# Side-chain replacements in a nanobody against a winged helix-turn-helix regulator

The target was a winged helix-turn-helix transcriptional regulator from Pyramidobacter porci, or possibly one domain of it: MEHLVLFKALADGTRLKIVRLLLEHRRCVRALARELELSEAAVSQHLKVLREADIVIGQRRGYFMHYDVDRRTLQDLARGIGDLGAVGRACPPDERSCPNAGARCRSDFSTDDGRETKEERQ

The starting binder was a nanobody (VHH) of 122 residues: QVQLVESGGGSVQPGESLRLSCQASGRDFGGRLMAWYRQAPGKQRELVARIYRTGLTFYGDSAWGRFTISRDNTRNTVYLQMTSLNVEDTAVYYCNGEPREFDEDDDEYDYWGRGTQVTVSS

Backbone model:
Amino acid sequence: MEHLVLFKALADGTRLKIVRLLLEHRRCVRALARELELSEAAVSQHLKVLREADIVIGQRRGYFMHYDVDRRTLQDLARGIGDLGAVGRACPPDERSCPNAGARCRSDFSTDDGRETKEERQ
Amino acid sequence: QVQLVESGGGSVQPGESLRLSCQASGRDFGGRLMAWYRQAPGKQRELVARIYRTGLTFYGDSAWGRFTISRDNTRNTVYLQMTSLNVEDTAVYYCNGEPREFDEDDDEYDYWGRGTQVTVSS
Repeated sequence: MEHLVLFKALADGTRLKIVRLLLEHRRCVRALARELELSEAAVSQHLKVLREADIVIGQRRGYFMHYDVDRRTLQDLARGIGDLGAVGRACPPDERSCPNAGARCRSDFSTDDGRETKEERQ
Repeated sequence: QVQLVESGGGSVQPGESLRLSCQASGRDFGGRLMAWYRQAPGKQRELVARIYRTGLTFYGDSAWGRFTISRDNTRNTVYLQMTSLNVEDTAVYYCNGEPREFDEDDDEYDYWGRGTQVTVSS
């Protein structure tokens, strides 16, 4: 799955808290560390994971780097998840050893020839 | 400093395909958010597709289902495979690269190519 890095980055309670805080407004490492009661080193490690997943971007303001969430990444990921749930069913392969291979492949919604189809009668 | 050079444009008939390439010079290609934009005469520049360093993609409405964006970080190249072209796809296509870490005082956060013309006509 192309999105695995993003899922792994978000699958952490501390990183979710960081994302929520940065969605309120941008913050530097020191501010995040204070709010989360973590060391700056620990926060920097979490931010590295979020940056590498394209979730967080860094912006220098004076002597300090400030971080913010790239909302486009979250929105594009949500669309990708939605598309995954919309994938149509495939016909089972012609291998009969698999427990899920009992059903014939039918188009439940294909009736555009103007006549009753056999699939509708069945 | 990063320079982006597009190629692969040209004149084609409706229904045909083209592949655009964008060659980046510079060392930070792999960490950039890359995108294709287009601008038809008399219209605003619009997003066609973007691709994150993680491989996550997004397609604008005009490109969905017909175009594919990809990247090769070892060759510093982004591609746009366009299929089923129609007259409405006639435009100048621009490659765009956005750094994921930048100074607030930079006047320009994005890098743009000079564009490549795509013309679809009978």

Residues are numbered sequentially along each chain, not by an antibody scheme. All structures and binding outcomes here were computed, and none was measured in the laboratory.

## The site

The nanobody's CDR2 lay against a helical surface of the target, which included the nonpolar L6, A53 and L77 and the charged R72, D76 and R79, with the target's loop residue D54 alongside. CDR3 ran beside a target strand extending from I57 to R61. There its main chain formed hydrogen bonds with the target's backbone, while its acidic side chains paired with target arginines.

Each mutant was made from the current lead, meaning the best design up to that point, and compared with it.

## Y59E and Y109L

Predicted binding was weaker when Y59E in CDR2 was combined with Y109L in CDR3. The binder's Y59 had formed a hydrogen bond through its backbone to the target's R79, whereas Y109 had no steady contact with the target. The mutant could not be placed on the target with confidence, so its new contacts were unknown. Either replacement might have been responsible, and the starting design remained the current lead.

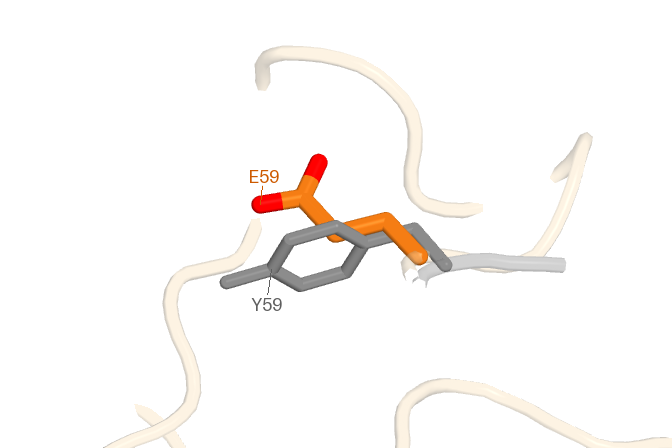
Y59E, with no target residue near enough to be drawn; in the close-ups the old side chain is gray, the new one orange and the target's residues blue. In every panel, a dashed line is a polar contact in that particular model; the text goes by what most predictions agree on, which may be fewer bonds.

## F102G

The single replacement F102G in CDR3 was predicted to bind far worse. The phenylalanine had packed against the target's I57 and Q59, and its main chain had hydrogen-bonded to the backbone of the target's G58 and R60. No reliable complex emerged with glycine. Glycine retains those main-chain groups, but it has no side chain to bury and makes a loop more flexible. A substantial nonpolar side chain probably helped to hold the backbone pairing in place. The mutant was discarded.

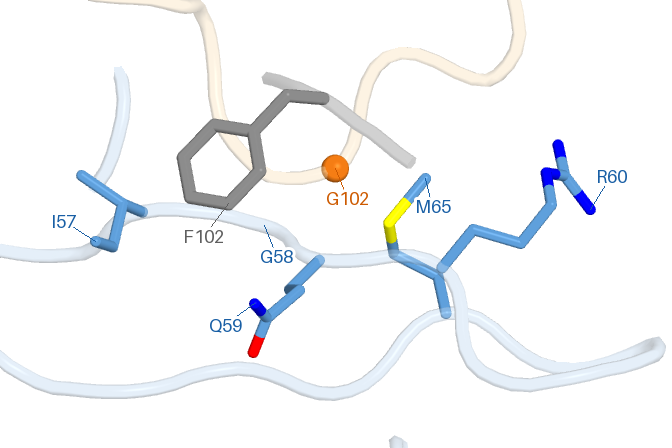
F102G laid onto the earlier design's pose, with target residues I57, G58, Q59, R60 and M65.

## L56F and R100Q

With L56F in CDR2 and R100Q in CDR3, the modelled interface deteriorated. The binder's L56 had nestled among the target's H3, T73, D76 and L77, while R100 only grazed the target's I57 and G58. A rigid aromatic ring may have fitted poorly where leucine had sat, but the mutant's position was too uncertain to show this, and the loss of arginine could also have mattered. Neither replacement was kept.

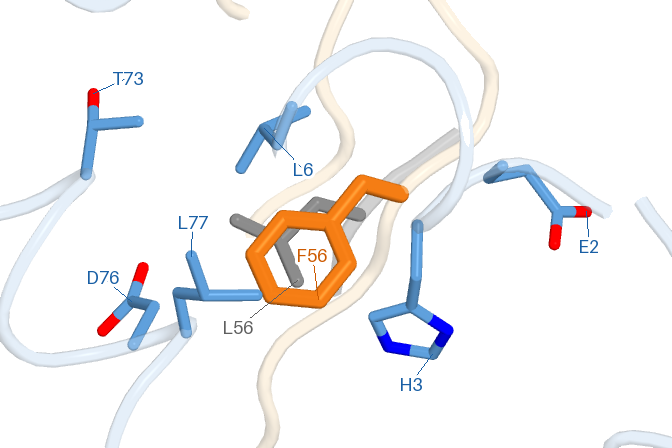
L56F among target residues E2, H3, L6, T73, D76 and L77.

## Y59E

On its own, Y59E was inferior to the current lead by the score. It therefore did not need Y109L to do harm. The model offered no dependable arrangement for this mutant, and the old contact did not explain the loss, since glutamate could in principle make the same backbone hydrogen bond to the target's R79. The tyrosine may have supported the nanobody's own structure near CDR2, and it was retained.

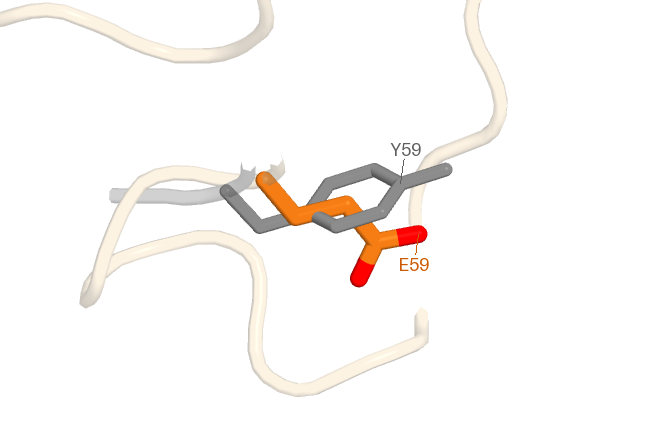
Y59E, with no target residue close enough to appear.

## L33I and Y52K

Pairing L33I in CDR1 with Y52K in CDR2 made predicted binding much weaker. The binder's L33 had only brushed the target's R72, but Y52 was extensively engaged. It packed against the target's D54, T73 and D76, and hydrogen-bonded to D76 and to the backbone of R72 and T73. Lysine might seem a good partner for those aspartates, yet it lacks both the flat ring and the hydroxyl of tyrosine. That loss was the likelier cause, although the mutant had no well-defined placement and L33I could not be excluded. Both replacements were dropped.

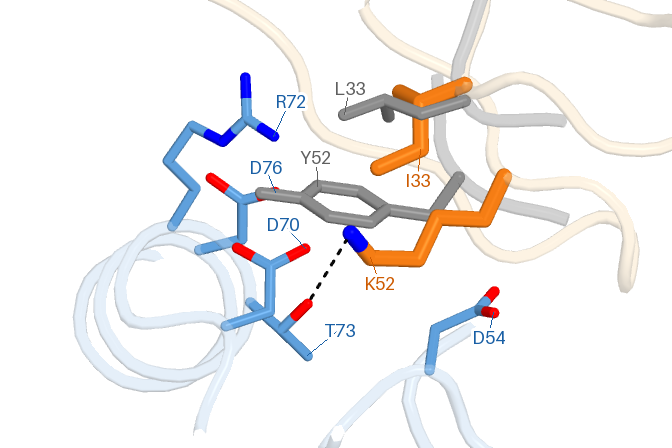
Y52K and L33I, with target residues D54, D70, R72, T73 and D76.

## R50H and Y59D

R50H and Y59D, both in CDR2, were together expected to hurt binding greatly. The binder's R50 had lain against the target's R72 and formed a salt bridge with its D76. Histidine is shorter and mostly uncharged at neutral pH, so it would be a poor substitute in that ion pair. Y59D again put an acid where glutamate had been unfavorable. With no trustworthy model of the complex, the loss could not be divided between them, and the current lead stood.

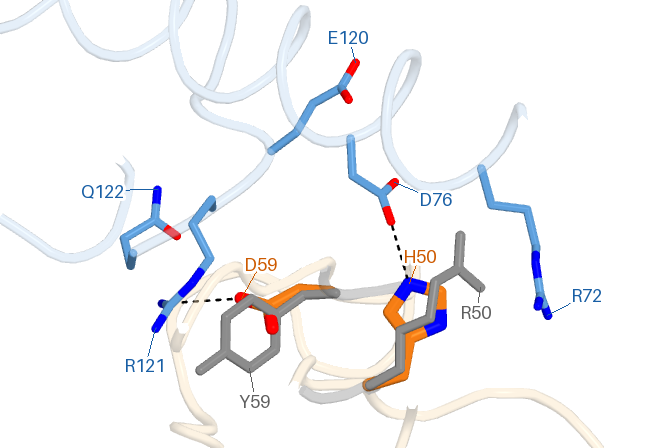
R50H and Y59D, with target residues R72, D76, E120, R121 and Q122.

## Y52K and R100P

The mutant carrying Y52K and R100P was far inferior by the score, and it was set aside. It gave up the tyrosine that had joined the target's D54, R72, T73 and D76. It also introduced proline, which restricts the backbone, at a CDR3 position that had scarcely touched the target. Either change could have disturbed the interface, and the prediction did not settle on a bound arrangement.

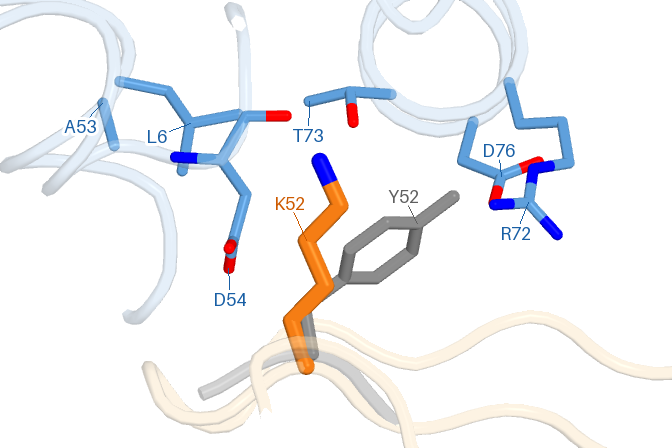
Y52K laid onto the earlier design's pose, with target residues L6, A53, D54, R72, T73 and D76.

## R100N

Predicted binding became much weaker with R100N alone, so the arginine stayed. Its marginal contact with the target's I57 and G58 did not account for so large an effect, and the mutant could not be positioned reliably. Arginine may have helped to organize the strongly acidic CDR3, a role that glutamine and proline would also have filled poorly. This result meant that the earlier losses involving binder position 100 could not simply be blamed on the accompanying replacements.

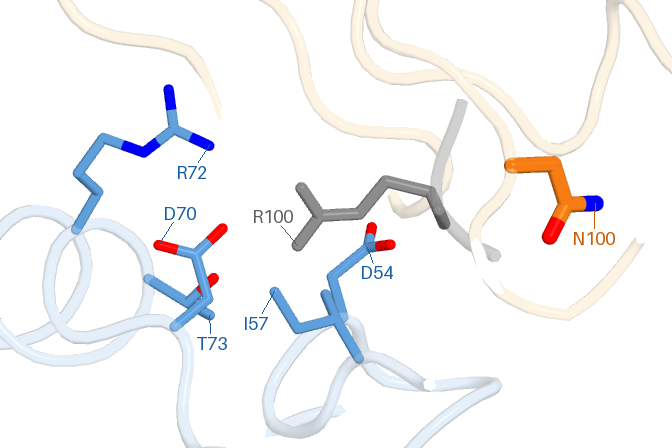
R100N laid onto the earlier design's pose, with target residues D54, I57, D70, R72 and T73.

## R53T and F58H

The modelled interface deteriorated sharply after R53T and F58H in CDR2. The binder's R53 had hydrogen-bonded through its backbone to the target's D54, and the binder's F58 had rested on the target's D76 and R79. Threonine removed a positive charge near an aspartate, while histidine offered a smaller, more polar ring for packing. Both were plausible costs, but no credible complex was available to distinguish them. The pair was not carried forward.

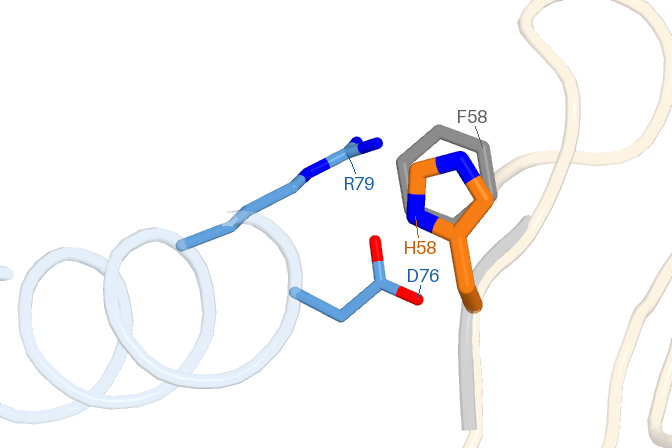
F58H laid onto the earlier design's pose, with target residues D76 and R79.

## T54V

The CDR2 mutant T54V was predicted to bind better. Threonine had packed against the target's L6 and A53. Valine preserved that packing, added contact with the target's D54, and formed a backbone hydrogen bond to the same residue. The two side chains are nearly identical in shape, but valine has a methyl group in place of the hydroxyl, which probably suited this nonpolar patch better. The gain came despite the loss of the main-chain hydrogen bond between the binder's E104 and the target's R60. This mutant became the current lead.

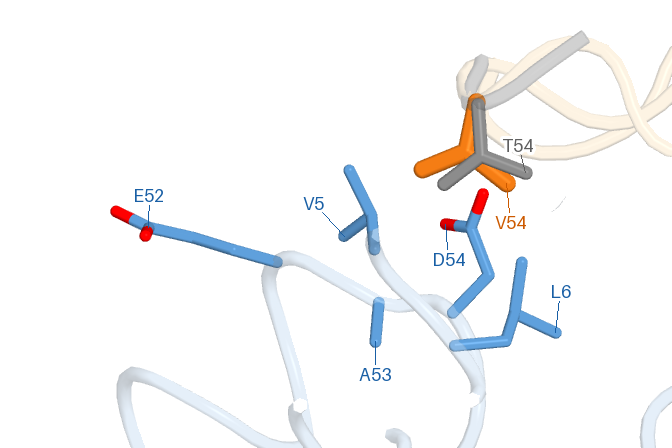
T54V beside target residues V5, L6, E52, A53 and D54.

## V54I and G55S

Adding V54I and G55S to the current lead was expected to hurt binding severely, and both were rejected. Isoleucine may have been too large for the space that valine occupied against the target's L6, A53 and D54. The binder's G55 had no persistent target contact, but glycine permits backbone angles that are difficult for serine, so the CDR2 turn may have been strained instead. The mutant's placement was too doubtful to decide between these explanations.

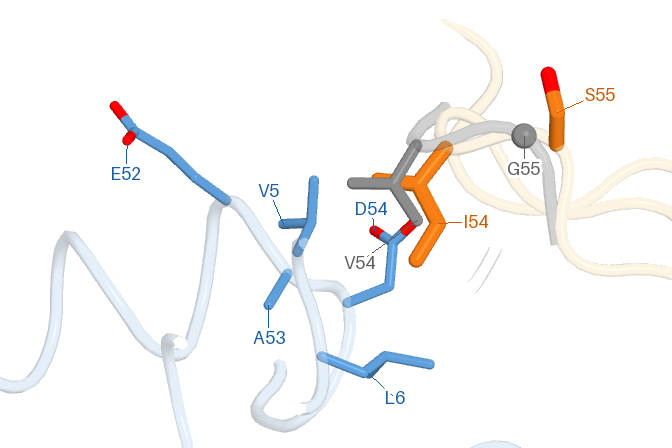
V54I and G55S, with target residues V5, L6, E52, A53 and D54.

## L33F

By the score, L33F in CDR1 was far inferior to the current lead. Leucine had made only glancing contact with the target's R72, and phenylalanine yielded no convincing complex, so the contacts gave little explanation. The larger ring may have crowded neighboring binder residues that did engage the target. Leucine was kept.

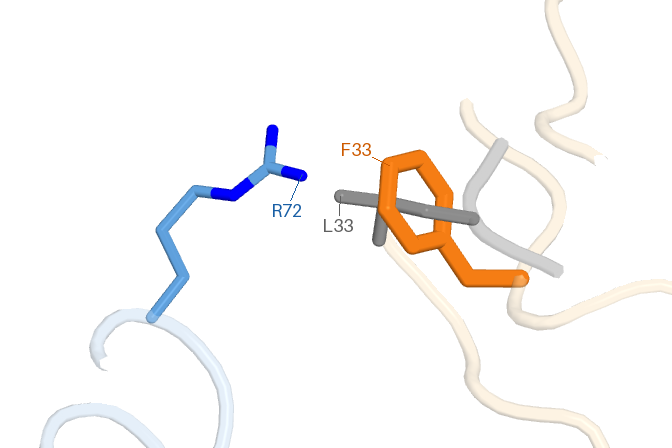
L33F near the target's R72.

## Y52N and L56T

The double CDR2 mutant Y52N and L56T was predicted to bind much worse and was abandoned. Asparagine can form hydrogen bonds, but it is probably too short to reproduce those of tyrosine around the target's R72, T73 and D76. Threonine offered less nonpolar surface than leucine, which in the current lead packed against the target's H3, D76 and L77. Shrinking both side chains may have left gaps, although the model could not locate the mutant well enough to show them.

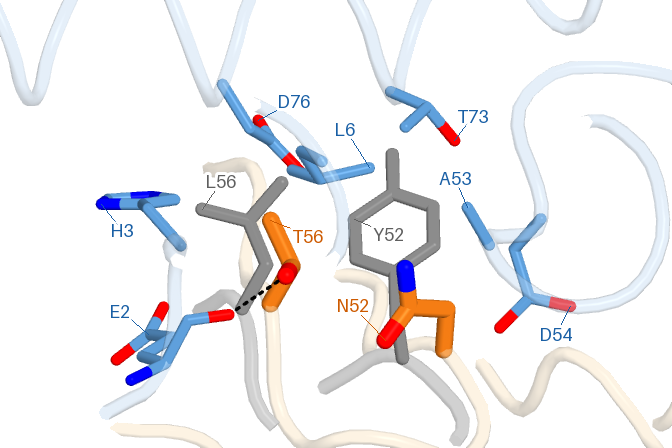
Y52N and L56T, with target residues E2, H3, L6, A53, D54, T73 and D76.

## Y52K and F58I

Y52K together with F58I left predicted binding far weaker, and the current lead was unchanged. These replacements removed aromatic rings that had both packed on the target's D76, with the binder's F58 also covering the target's R79. The bound position again remained unresolved. Every mutant lacking Y52 had suffered a large loss, which suggested an important role for it, but each had carried a second replacement.

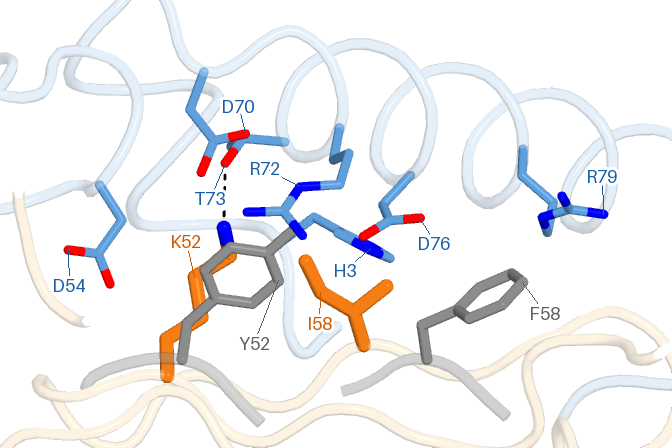
Y52K and F58I, with target residues H3, D54, D70, R72, T73, D76 and R79.

## G31A and F102I

With G31A in CDR1 and F102I in CDR3, the modelled interface improved. Neither glycine nor alanine at binder position 31 touched the target consistently. In the current lead, F102 packed on the target's I57 but no longer on Q59. Isoleucine reached both and maintained the main-chain hydrogen bonds with the target's G58 and R60. Elsewhere, the binder's R32 gained packing against the target's D54 and D70, and the binder's E101 gained a salt bridge with the target's R60.

Isoleucine is nonpolar and favors an extended backbone, so it may have suited the strand pairing that glycine had apparently failed to support. Alanine may have steadied CDR1 next to R32. Neither was tested alone, so the credit belonged to the pair, and both were kept.

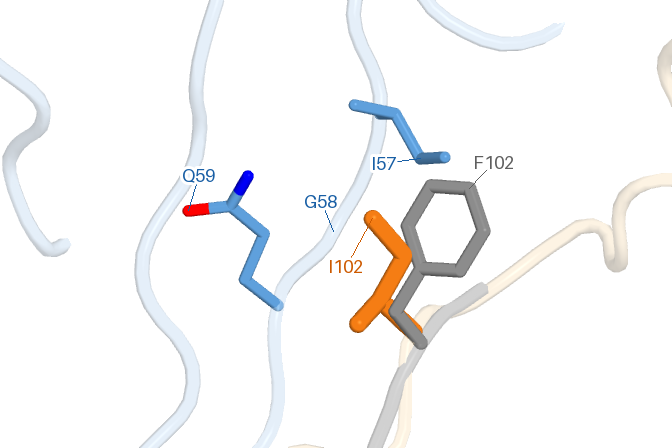
F102I beside target residues I57, G58 and Q59.

## The resulting design

The best design overall carried G31A, T54V and F102I: QVQLVESGGGSVQPGESLRLSCQASGRDFGARLMAWYRQAPGKQRELVARIYRVGLTFYGDSAWGRFTISRDNTRNTVYLQMTSLNVEDTAVYYCNGEPREIDEDDDEYDYWGRGTQVTVSS

Its predicted binding was far stronger than that of the starting nanobody, although the modelled interface was only moderately confident.

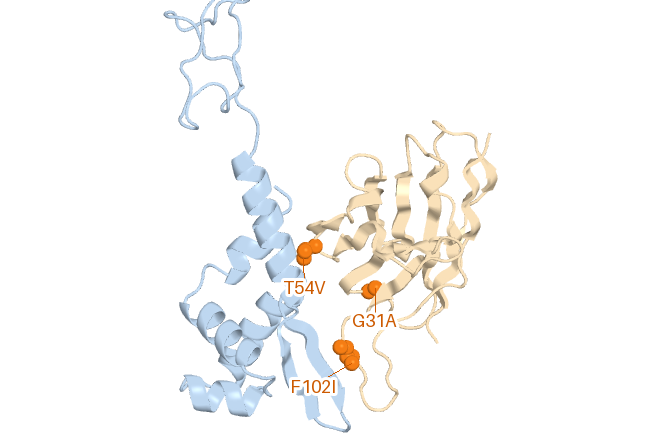
The whole final complex, with the target pale blue, the binder pale orange and the side chains that differ from the start shown as orange spheres.

## What this target wants from a binder

On the helical surface, the predictions favored a closely fitted CDR2. The clearest preference was for a small nonpolar side chain, valine, at binder position 54 against the target's L6 and A53. The best design also kept a leucine at position 56 by the target's H3, L6 and L77, and surrounded the target's D76 with the salt bridge of R50, the ring and hydroxyl of Y52, and the ring of F58. Those residues were replaced only in pairs, so their individual importance was inferred.

Along the strand, the predictions favored a sizeable hydrophobic residue, isoleucine or phenylalanine, at binder position 102, with its backbone paired to the target's G58 and R60. Complementary charges completed the final model: the binder's E98, E101 and E104 met the target's R72, R60 and R26, respectively, and the binder's R32 and R53 met the target's D70 and D54.

The predictions argued against glycine at binder position 102 and, less directly, against giving up Y52 or changing the tight fit at positions 54 to 56. They also disfavored L33F, Y59E and R100N, showing that a binder residue with little side-chain contact to the target was not necessarily free to change.